# Side-chain replacements in a minibinder for a biotin carboxyl carrier protein

The target was the biotin carboxyl carrier protein subunit of a bacterial acetyl-CoA carboxylase.

Target sequence: MSGMPIEVDHRPFTLEYEGSLGGGSQRTTTRTSDSSNKASSPAPSNVPGGVAAQLSGKVLRVEAKVGDTVETGQLLLVLEAMKMENEINAPKDGTVKEVSVTEGAQVSEGEILVILE

Starting minibinder sequence: SFFMSREEIRRIFRRLMRFLRRMMRRFPEYREQIEEVIRLLEDMAEAEEIPEQLARKFQKMANAIDDDMPEEDLVQMLRYIRKLYEEFLRANQ

This is the structural model for those sequences.
Amino acid sequence: MSGMPIEVDHRPFTLEYEGSLGGGSQRTTTRTSDSSNKASSPAPSNVPGGVAAQLSGKVLRVEAKVGDTVETGQLLLVLEAMKMENEINAPKDGTVKEVSVTEGAQVSEGEILVILE
Amino acid sequence: SFFMSREEIRRIFRRLMRFLRRMMRRFPEYREQIEEVIRLLEDMAEAEEIPEQLARKFQKMANAIDDDMPEEDLVQMLRYIRKLYEEFLRANQ
């Protein structure tokens, strides 16, 4: 059953201790041995109504304002990633409860940017 | 939002697929991941409808590809297309 391409088991590079399947394989050392990329946020936080960054990048514009009523597909903010502008759109109708980022901020994939209620 | 015809949308997907085939030659170690994403693009290209905001995202991507793309950006692009495909699936429920 194995590791399918669908999941990466982050085999640590290291000590070969409990590297078998036990969780001992360490989720720890990742890239380059000890990546500081600890935020590991590919999965969205389990925040109800949260709109997560789909890419790591820099916030270029924030269009959403607390209190706005938005429709599915409405532009909330723009990130710069891969040398292009990447729109982050509302995944559902709702009202903007919180905007968690400001223009110029660097965000990681999976980081919550806006909360809709 | 500006309307794109079905033919324009298909051209965008074909342009992305050709780019990814070139990247497969540059980065043979990513061949399987690239082939998977090409299949997702093919599936979307055959769809009757693509949401407008999704089509705009692919249009911007197709306008930004460059044969000198760094490996890191390619990897992020592949992950991003998978996320956009998930949005496509939700829109077609």

All structures and binding effects described here were predicted by computation rather than measured.

## Lys57→His and Lys83→Ala

Together, the binder replacements Lys57→His and Lys83→Ala were predicted to be strongly unfavorable for binding relative to the starting design. Lys57, in helix 3, had hydrogen-bonded to target Asn89 and the backbone of target Glu87. Binder Lys83, in helix 4, had rested against target Gln54 and formed a salt bridge with target Glu109. The mutant could not be placed reliably on the target, possibly because the new side chains lacked the reach and charge of lysine.

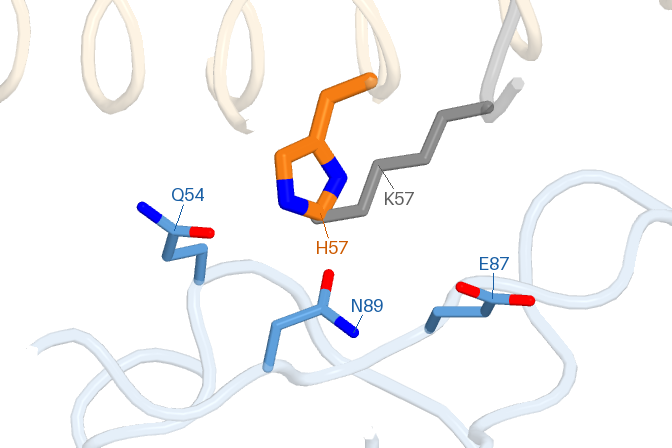
Binder Lys57→His, with the old side chain in gray, the new one in orange, and target Gln54, Glu87 and Asn89 in blue. Each close-up shows one of several predicted models, with close polar atoms joined by dashes; the description keeps to bonds found in a majority of the models.

## Gln33→Glu and Gln53→Tyr

The Gln33→Glu, Gln53→Tyr mutant was predicted to bind the target better than the starting design. In helix 3, Gln53 had only grazed target Gly73 and Asn89, whereas tyrosine packed against both, and the binder shifted. Position 33, in helix 2, made no persistent contact in either form. The ring may have helped by covering the backbone exposed at the target's glycine, although neither replacement was tested alone. Both were carried forward in the best design so far.

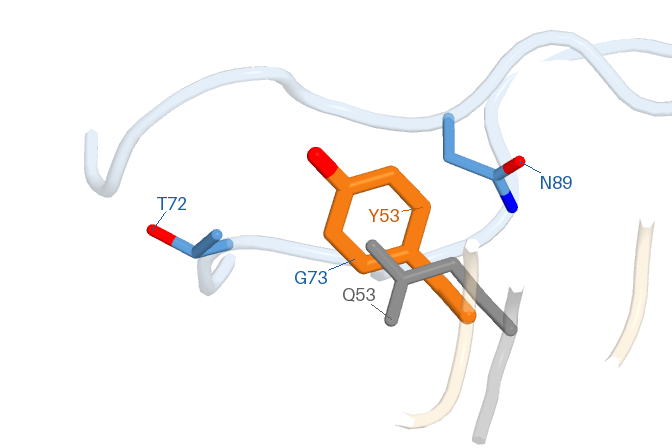
Binder Gln53→Tyr with target Thr72, Gly73 and Asn89.

## Lys57→Tyr and Leu84→Tyr

Lys57→Tyr with Leu84→Tyr greatly weakened the predicted interaction compared with the best design so far. In that design, Lys57 hydrogen-bonded to target Gln54, Asn89 and the Glu87 backbone, while Leu84 in helix 4 brushed target Gln54. No dependable complex emerged for the mutant. Lysine's flexible chain and ammonium group can serve neighboring hydrogen-bond acceptors in a way that tyrosine probably could not.

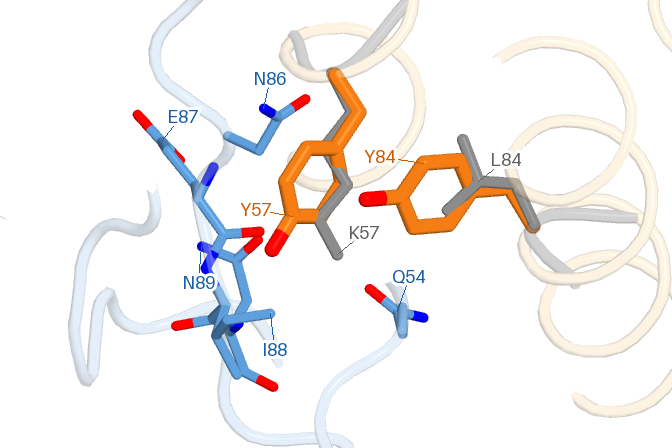
Binder Lys57→Tyr and Leu84→Tyr, overlaid on the earlier pose, with target Gln54, Glu87 and Asn89.

## Met61→Lys, Asp73→Glu, Tyr80→Asp and Lys83→Arg

The combination of Met61→Lys, Asp73→Glu, Tyr80→Asp and Lys83→Arg was computed to be highly unfavorable for binding, and its placement was uncertain. Previously, Met61 had lightly touched target Met84, Asp73 had lain against target Met82, and Tyr80 had covered target Gln54 and Leu55. Arginine retained the charge with which binder Lys83 had paired with target Glu109. New charges at positions 61 and 80, beside nonpolar target side chains, were therefore a plausible cause.

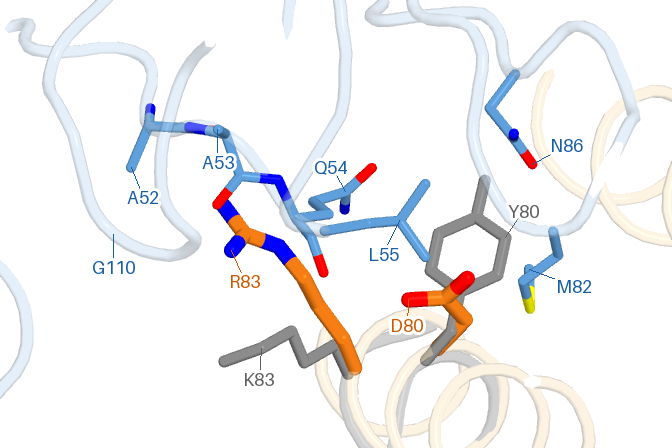
Binder Tyr80→Asp and Lys83→Arg, overlaid on the earlier pose, with target residues including Gln54, Leu55 and Met82.

## Lys57→Arg and Pro70→Glu

The Lys57→Arg, Pro70→Glu mutant was expected to bind far worse. Arginine kept the hydrogen bonds to target Gln54 and Asn89 but lost both the packing and the backbone bond with target Glu87. Glu70, in a binder loop, gained a faint contact with target Lys83. As the binder moved, its Met77 settled against target Met82 and its Lys83 left target Gln54. The result suggested that positive charge alone was insufficient at position 57.

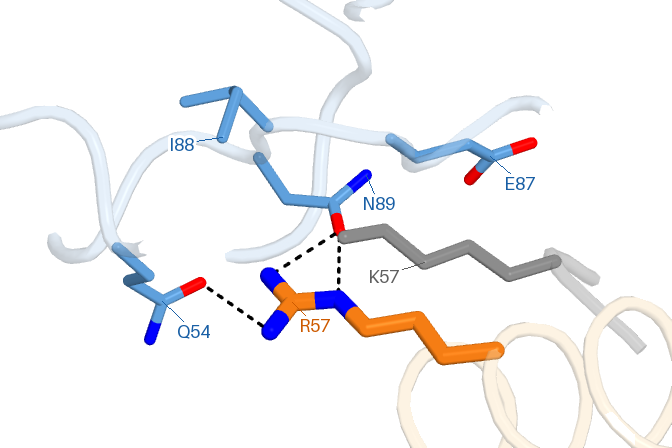
Binder Lys57→Arg with target Gln54, Glu87, Ile88 and Asn89.

## Tyr53→Gly and Leu89→Met

Tyr53→Gly with Leu89→Met weakened the modelled interaction. Glycine abolished the packing against target Gly73 and Asn89, while binder position 89 had no lasting contact before or after. The binder shifted and Met77 gained packing against target Met82, which did not make up the difference. Both the missing ring and glycine's low helix propensity may have contributed.

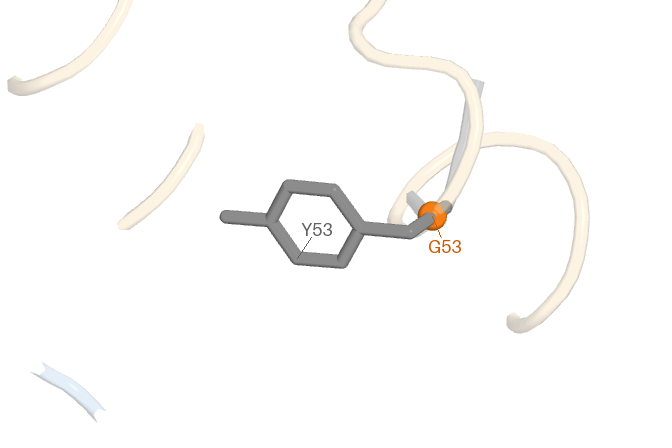
Binder Tyr53→Gly, with the old binder overlaid on the new pose and no target residue near enough to draw.

## Pro70→Tyr, Gln76→His, Met77→Leu and Lys83→Ala

Jointly, Pro70→Tyr, Gln76→His, Met77→Leu and Lys83→Ala were very unfavorable for predicted binding. In helix 4, Gln76 had packed against target Leu55 and Met82 and hydrogen-bonded to the backbone of target Ser56. Histidine retained only the Met82 contact. Ala83 still touched target Gln54 but could not pair with target Glu109.

Leu77 packed against target Met82 and Tyr70 skimmed target Lys83. However, the shifted binder lost the Arg56 salt bridge and Lys57 packing with target Glu87, as well as the Asp73 contact with target Met82. The added nonpolar contact apparently could not offset these losses.

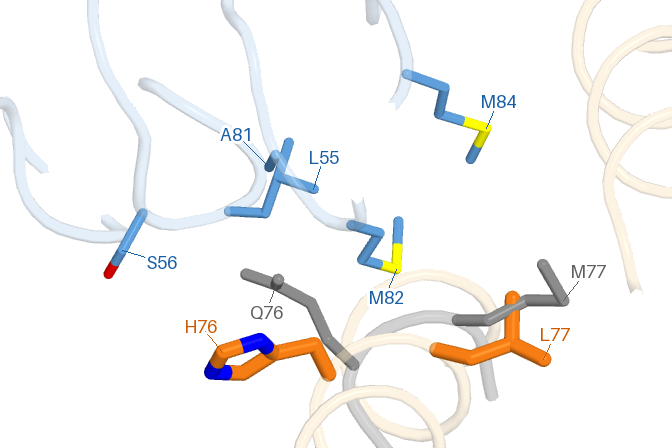
Binder Gln76→His and Met77→Leu with target Leu55, Ser56, Met82 and Met84.

## Ala64→Leu and Leu84→Phe

The Ala64→Leu, Leu84→Phe mutant was predicted to bind much more poorly and had no reliable bound arrangement. Ala64, in helix 3, had fitted against target Met84, and binder Leu84 had only just reached target Gln54. Both replacements added bulk, so crowding was a possible explanation, but no contacts were available to confirm it.

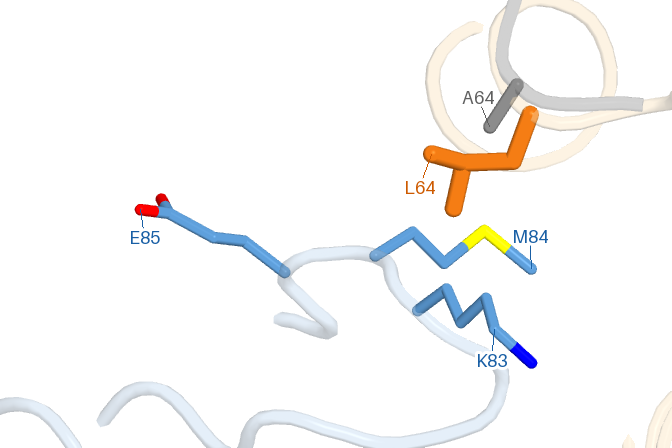
Binder Ala64→Leu, overlaid on the earlier pose, with target Lys83, Met84 and Glu85.

## Lys60→Glu and Gln76→His

Lys60→Glu with Gln76→His sharply weakened the computed interaction, leaving the binder's position uncertain. Lys60, in helix 3, had formed a salt bridge with target Glu87, and reversing its charge probably turned attraction into repulsion. Histidine may also have forfeited the hydrogen bond to the target Ser56 backbone, as it had in the earlier His76 mutant.

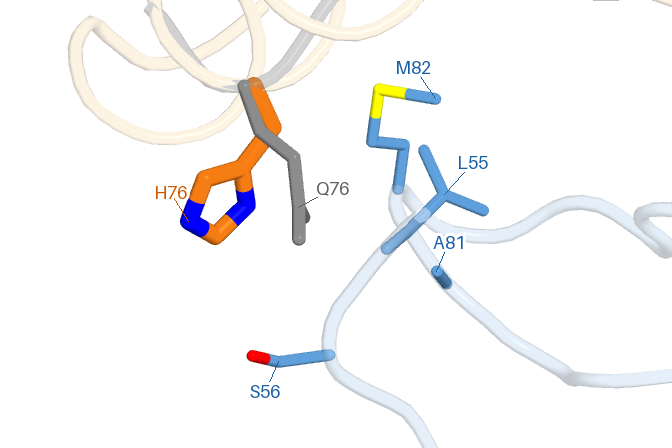
Binder Gln76→His, overlaid on the earlier pose, with target Leu55, Ser56, Ala81 and Met82.

## Tyr53→Phe, Lys60→Val, Ala64→Gln and Asp73→Asn

As a set, Tyr53→Phe, Lys60→Val, Ala64→Gln and Asp73→Asn were predicted to be strongly unfavorable for binding. Phe53 kept the tyrosine's contacts and added target Thr72, while Gln64 and Asn73 gained hydrogen bonds to the backbones of target Glu85 and Met82, respectively. Valine, however, removed the salt bridge to target Glu87, and in the altered pose Lys57 lost its hold on target Glu87 and Asn89. The interactions with this target strand appeared to matter more than those gained.

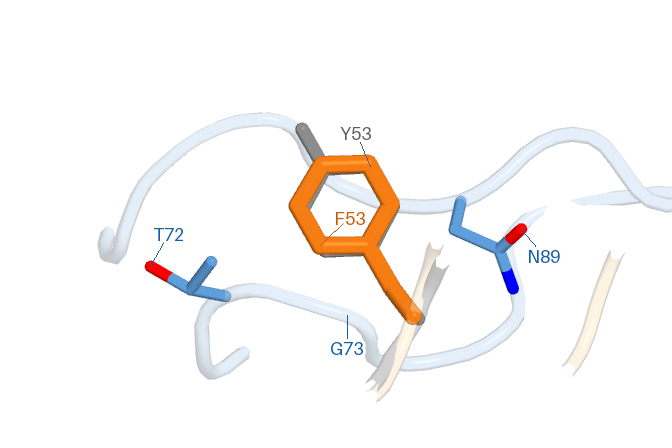
Binder Tyr53→Phe, with the old binder overlaid on the new pose, beside target Thr72, Gly73 and Asn89.

## Tyr53→Gly and Glu86→Asp

The Tyr53→Gly, Glu86→Asp mutant was computed to bind far worse. Glycine again gave up the packing against target Gly73 and Asn89, and Met77 again met target Met82. This time the shift also detached Lys57 from target Glu87 and Asn89, which may explain why the penalty exceeded that of the earlier Gly53 mutant. Binder position 86 made no stable target contact in either form, so its role remained unexplained.

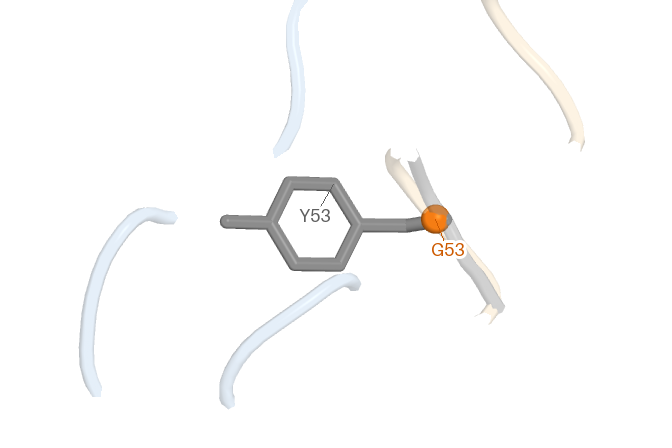
Binder Tyr53→Gly, with the old binder superimposed on the new pose and no target residue within drawing range.

## Tyr53→Ile, Lys57→Leu, Tyr80→Leu and Lys83→Met

Combining Tyr53→Ile, Lys57→Leu, Tyr80→Leu and Lys83→Met severely weakened the predicted interaction and yielded no trustworthy pose. The replacements removed the rings that had lain against target Gly73, Asn89, Gln54 and Leu55. They also removed the ammonium groups responsible for the Lys57 hydrogen bonds and the salt bridge to target Glu109. Purely nonpolar side chains were probably a poor match for this largely polar surface.

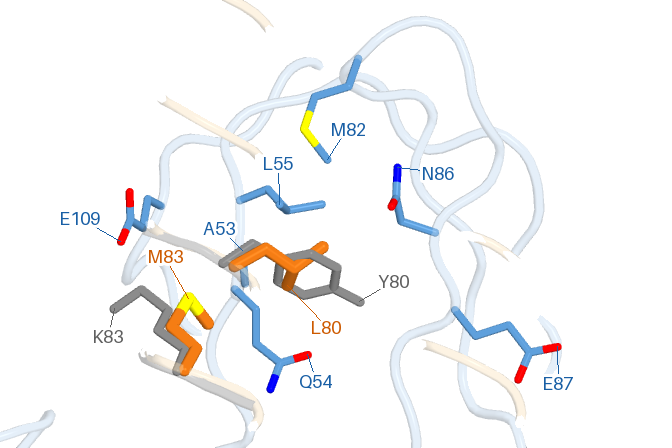
Binder Tyr80→Leu and Lys83→Met, overlaid on the earlier pose, with target residues including Gln54, Leu55, Met82 and Glu109.

## Lys57→Asn and Leu84→Glu

Lys57→Asn with Leu84→Glu was highly unfavorable for modelled binding. Asparagine made only glancing contact with target Glu87 and Asn89 and seemed too short to reproduce the lysine's hydrogen bonds. Glu84, like leucine, scarcely reached target Gln54. The binder moved, and its own Glu87, in helix 4, lost a hydrogen bond to target Gln54.

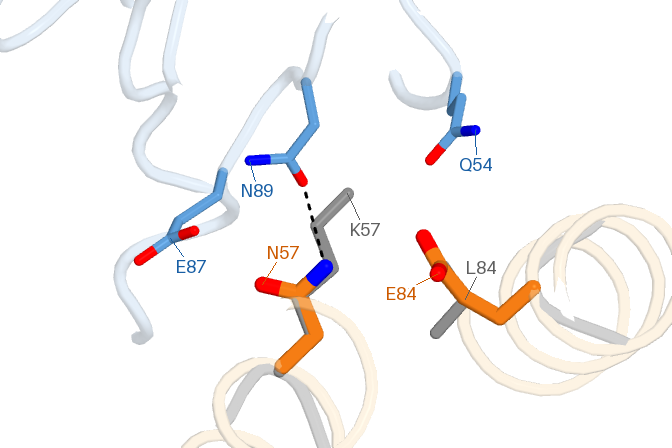
Binder Lys57→Asn and Leu84→Glu, with the old binder overlaid on the new pose, beside target Gln54, Glu87 and Asn89.

## Tyr53→Gln and Lys83→His

The Tyr53→Gln, Lys83→His mutant was expected to bind worse. Gln53 maintained packing against target Gly73 and Asn89 and hydrogen-bonded to the Gly73 backbone. His83 exchanged the salt bridge to target Glu109 for a hydrogen bond. In the shifted complex, binder Arg79 reached target Phe13, but Arg56 lost its salt bridge to target Glu87, and Lys57 lost its bonds to target Gln54 and the Glu87 backbone. Diminished charge pairing may have outweighed the gains.

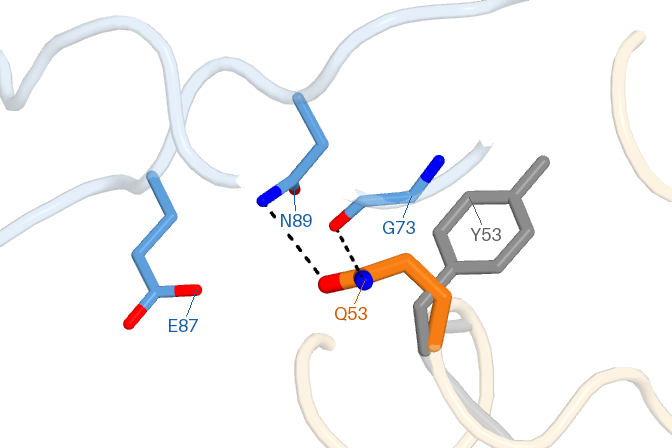
Binder Tyr53→Gln, with the old binder overlaid on the new pose, beside target Gly73, Glu87 and Asn89.

## Lys60→Tyr and Gln76→Pro

Lys60→Tyr with Gln76→Pro was predicted to weaken the interaction greatly. Tyr60 packed against target Glu87 and hydrogen-bonded to it, but the salt bridge was gone. Pro76 still touched target Met82 while losing target Leu55 and the bond to the Ser56 backbone. These losses probably contributed, and proline, which lacks a backbone amide hydrogen, may also have strained helix 4.

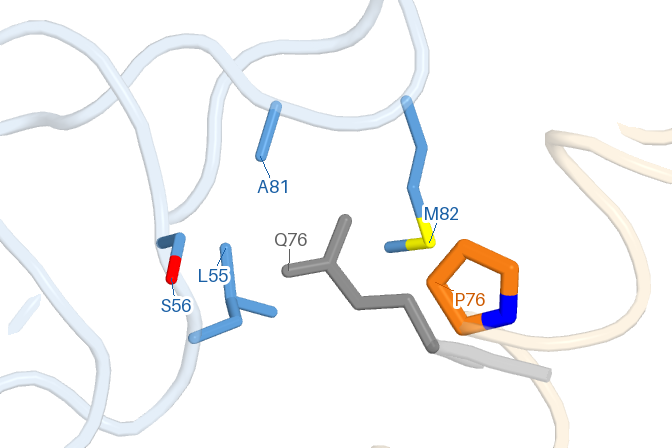
Binder Gln76→Pro with target Leu55, Ser56, Ala81 and Met82.

## Ile12→Ala, Glu36→Arg, Lys83→Arg and Leu84→Ile

Together, Ile12→Ala, Glu36→Arg, Lys83→Arg and Leu84→Ile were predicted to be favorable for binding, and all were retained. Arg83 preserved the packing against target Gln54 and Glu109 and the salt bridge to the latter. Ile84 gave up leucine's marginal contact, and positions 12 and 36, in helices 1 and 2, had no persistent target contact before or after. The pose adjusted so that Tyr53 also reached target Thr72, while Lys57 stopped packing against target Glu87 but kept its hydrogen bonds. These contacts did not clearly explain the gain, and no single replacement could be credited.

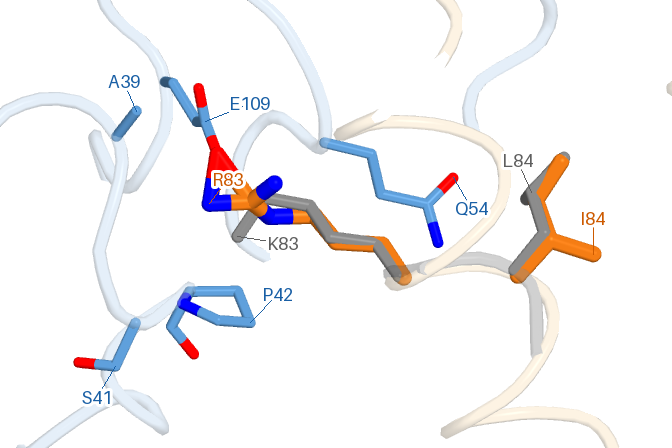
Binder Lys83→Arg and Leu84→Ile, with the old binder overlaid on the new pose, beside target Ser41, Pro42, Gln54 and Glu109.

## The final design and the target's preferences

The best design overall carried Ile12→Ala, Gln33→Glu, Glu36→Arg, Gln53→Tyr, Lys83→Arg and Leu84→Ile. It was predicted to bind far better than the starting design, and its interface was modelled with confidence.

Final sequence: SFFMSREEIRRAFRRLMRFLRRMMRRFPEYREEIERVIRLLEDMAEAEEIPEYLARKFQKMANAIDDDMPEEDLVQMLRYIRRIYEEFLRANQ

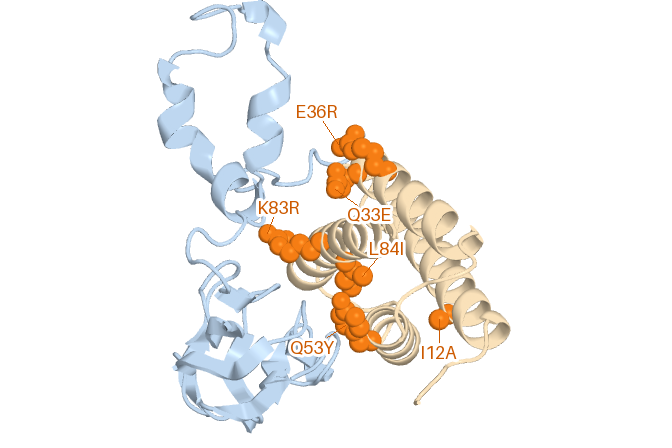
The final complex, with the target in pale blue, the binder in pale orange, and side chains that differ from the start as orange spheres.

The predictions favored an interface carried by binder helices 3 and 4, with positive charges facing the target's glutamates. Arg56 and Lys60 paired with target Glu87, while Arg79 and a lysine or arginine at position 83 paired with target Glu109. Lysine appeared specifically preferred at position 57, where it linked target Gln54, Asn89 and the Glu87 backbone. Binder Gln76 and Glu87 added hydrogen bonds to the target's Ser56 backbone and Gln54, respectively.

The favored packing placed Tyr53 over target Thr72, Gly73 and Asn89, and Tyr80 over target Gln54, Leu55 and Met82. Binder Met61 and the small Ala64 met target Met84, while binder Asp73, Gln76 and Met77 gathered around target Met82.

The predictions disfavored mutants that replaced Lys57 or Gln76, removed the positive charge at binder position 60 or 83, removed the ring at 53 or 80, or enlarged Ala64. Because every mutant combined replacements, these preferences remained inferences. New contacts elsewhere did not rescue predicted binding when the salt bridges or the Lys57 hydrogen bonds were lost.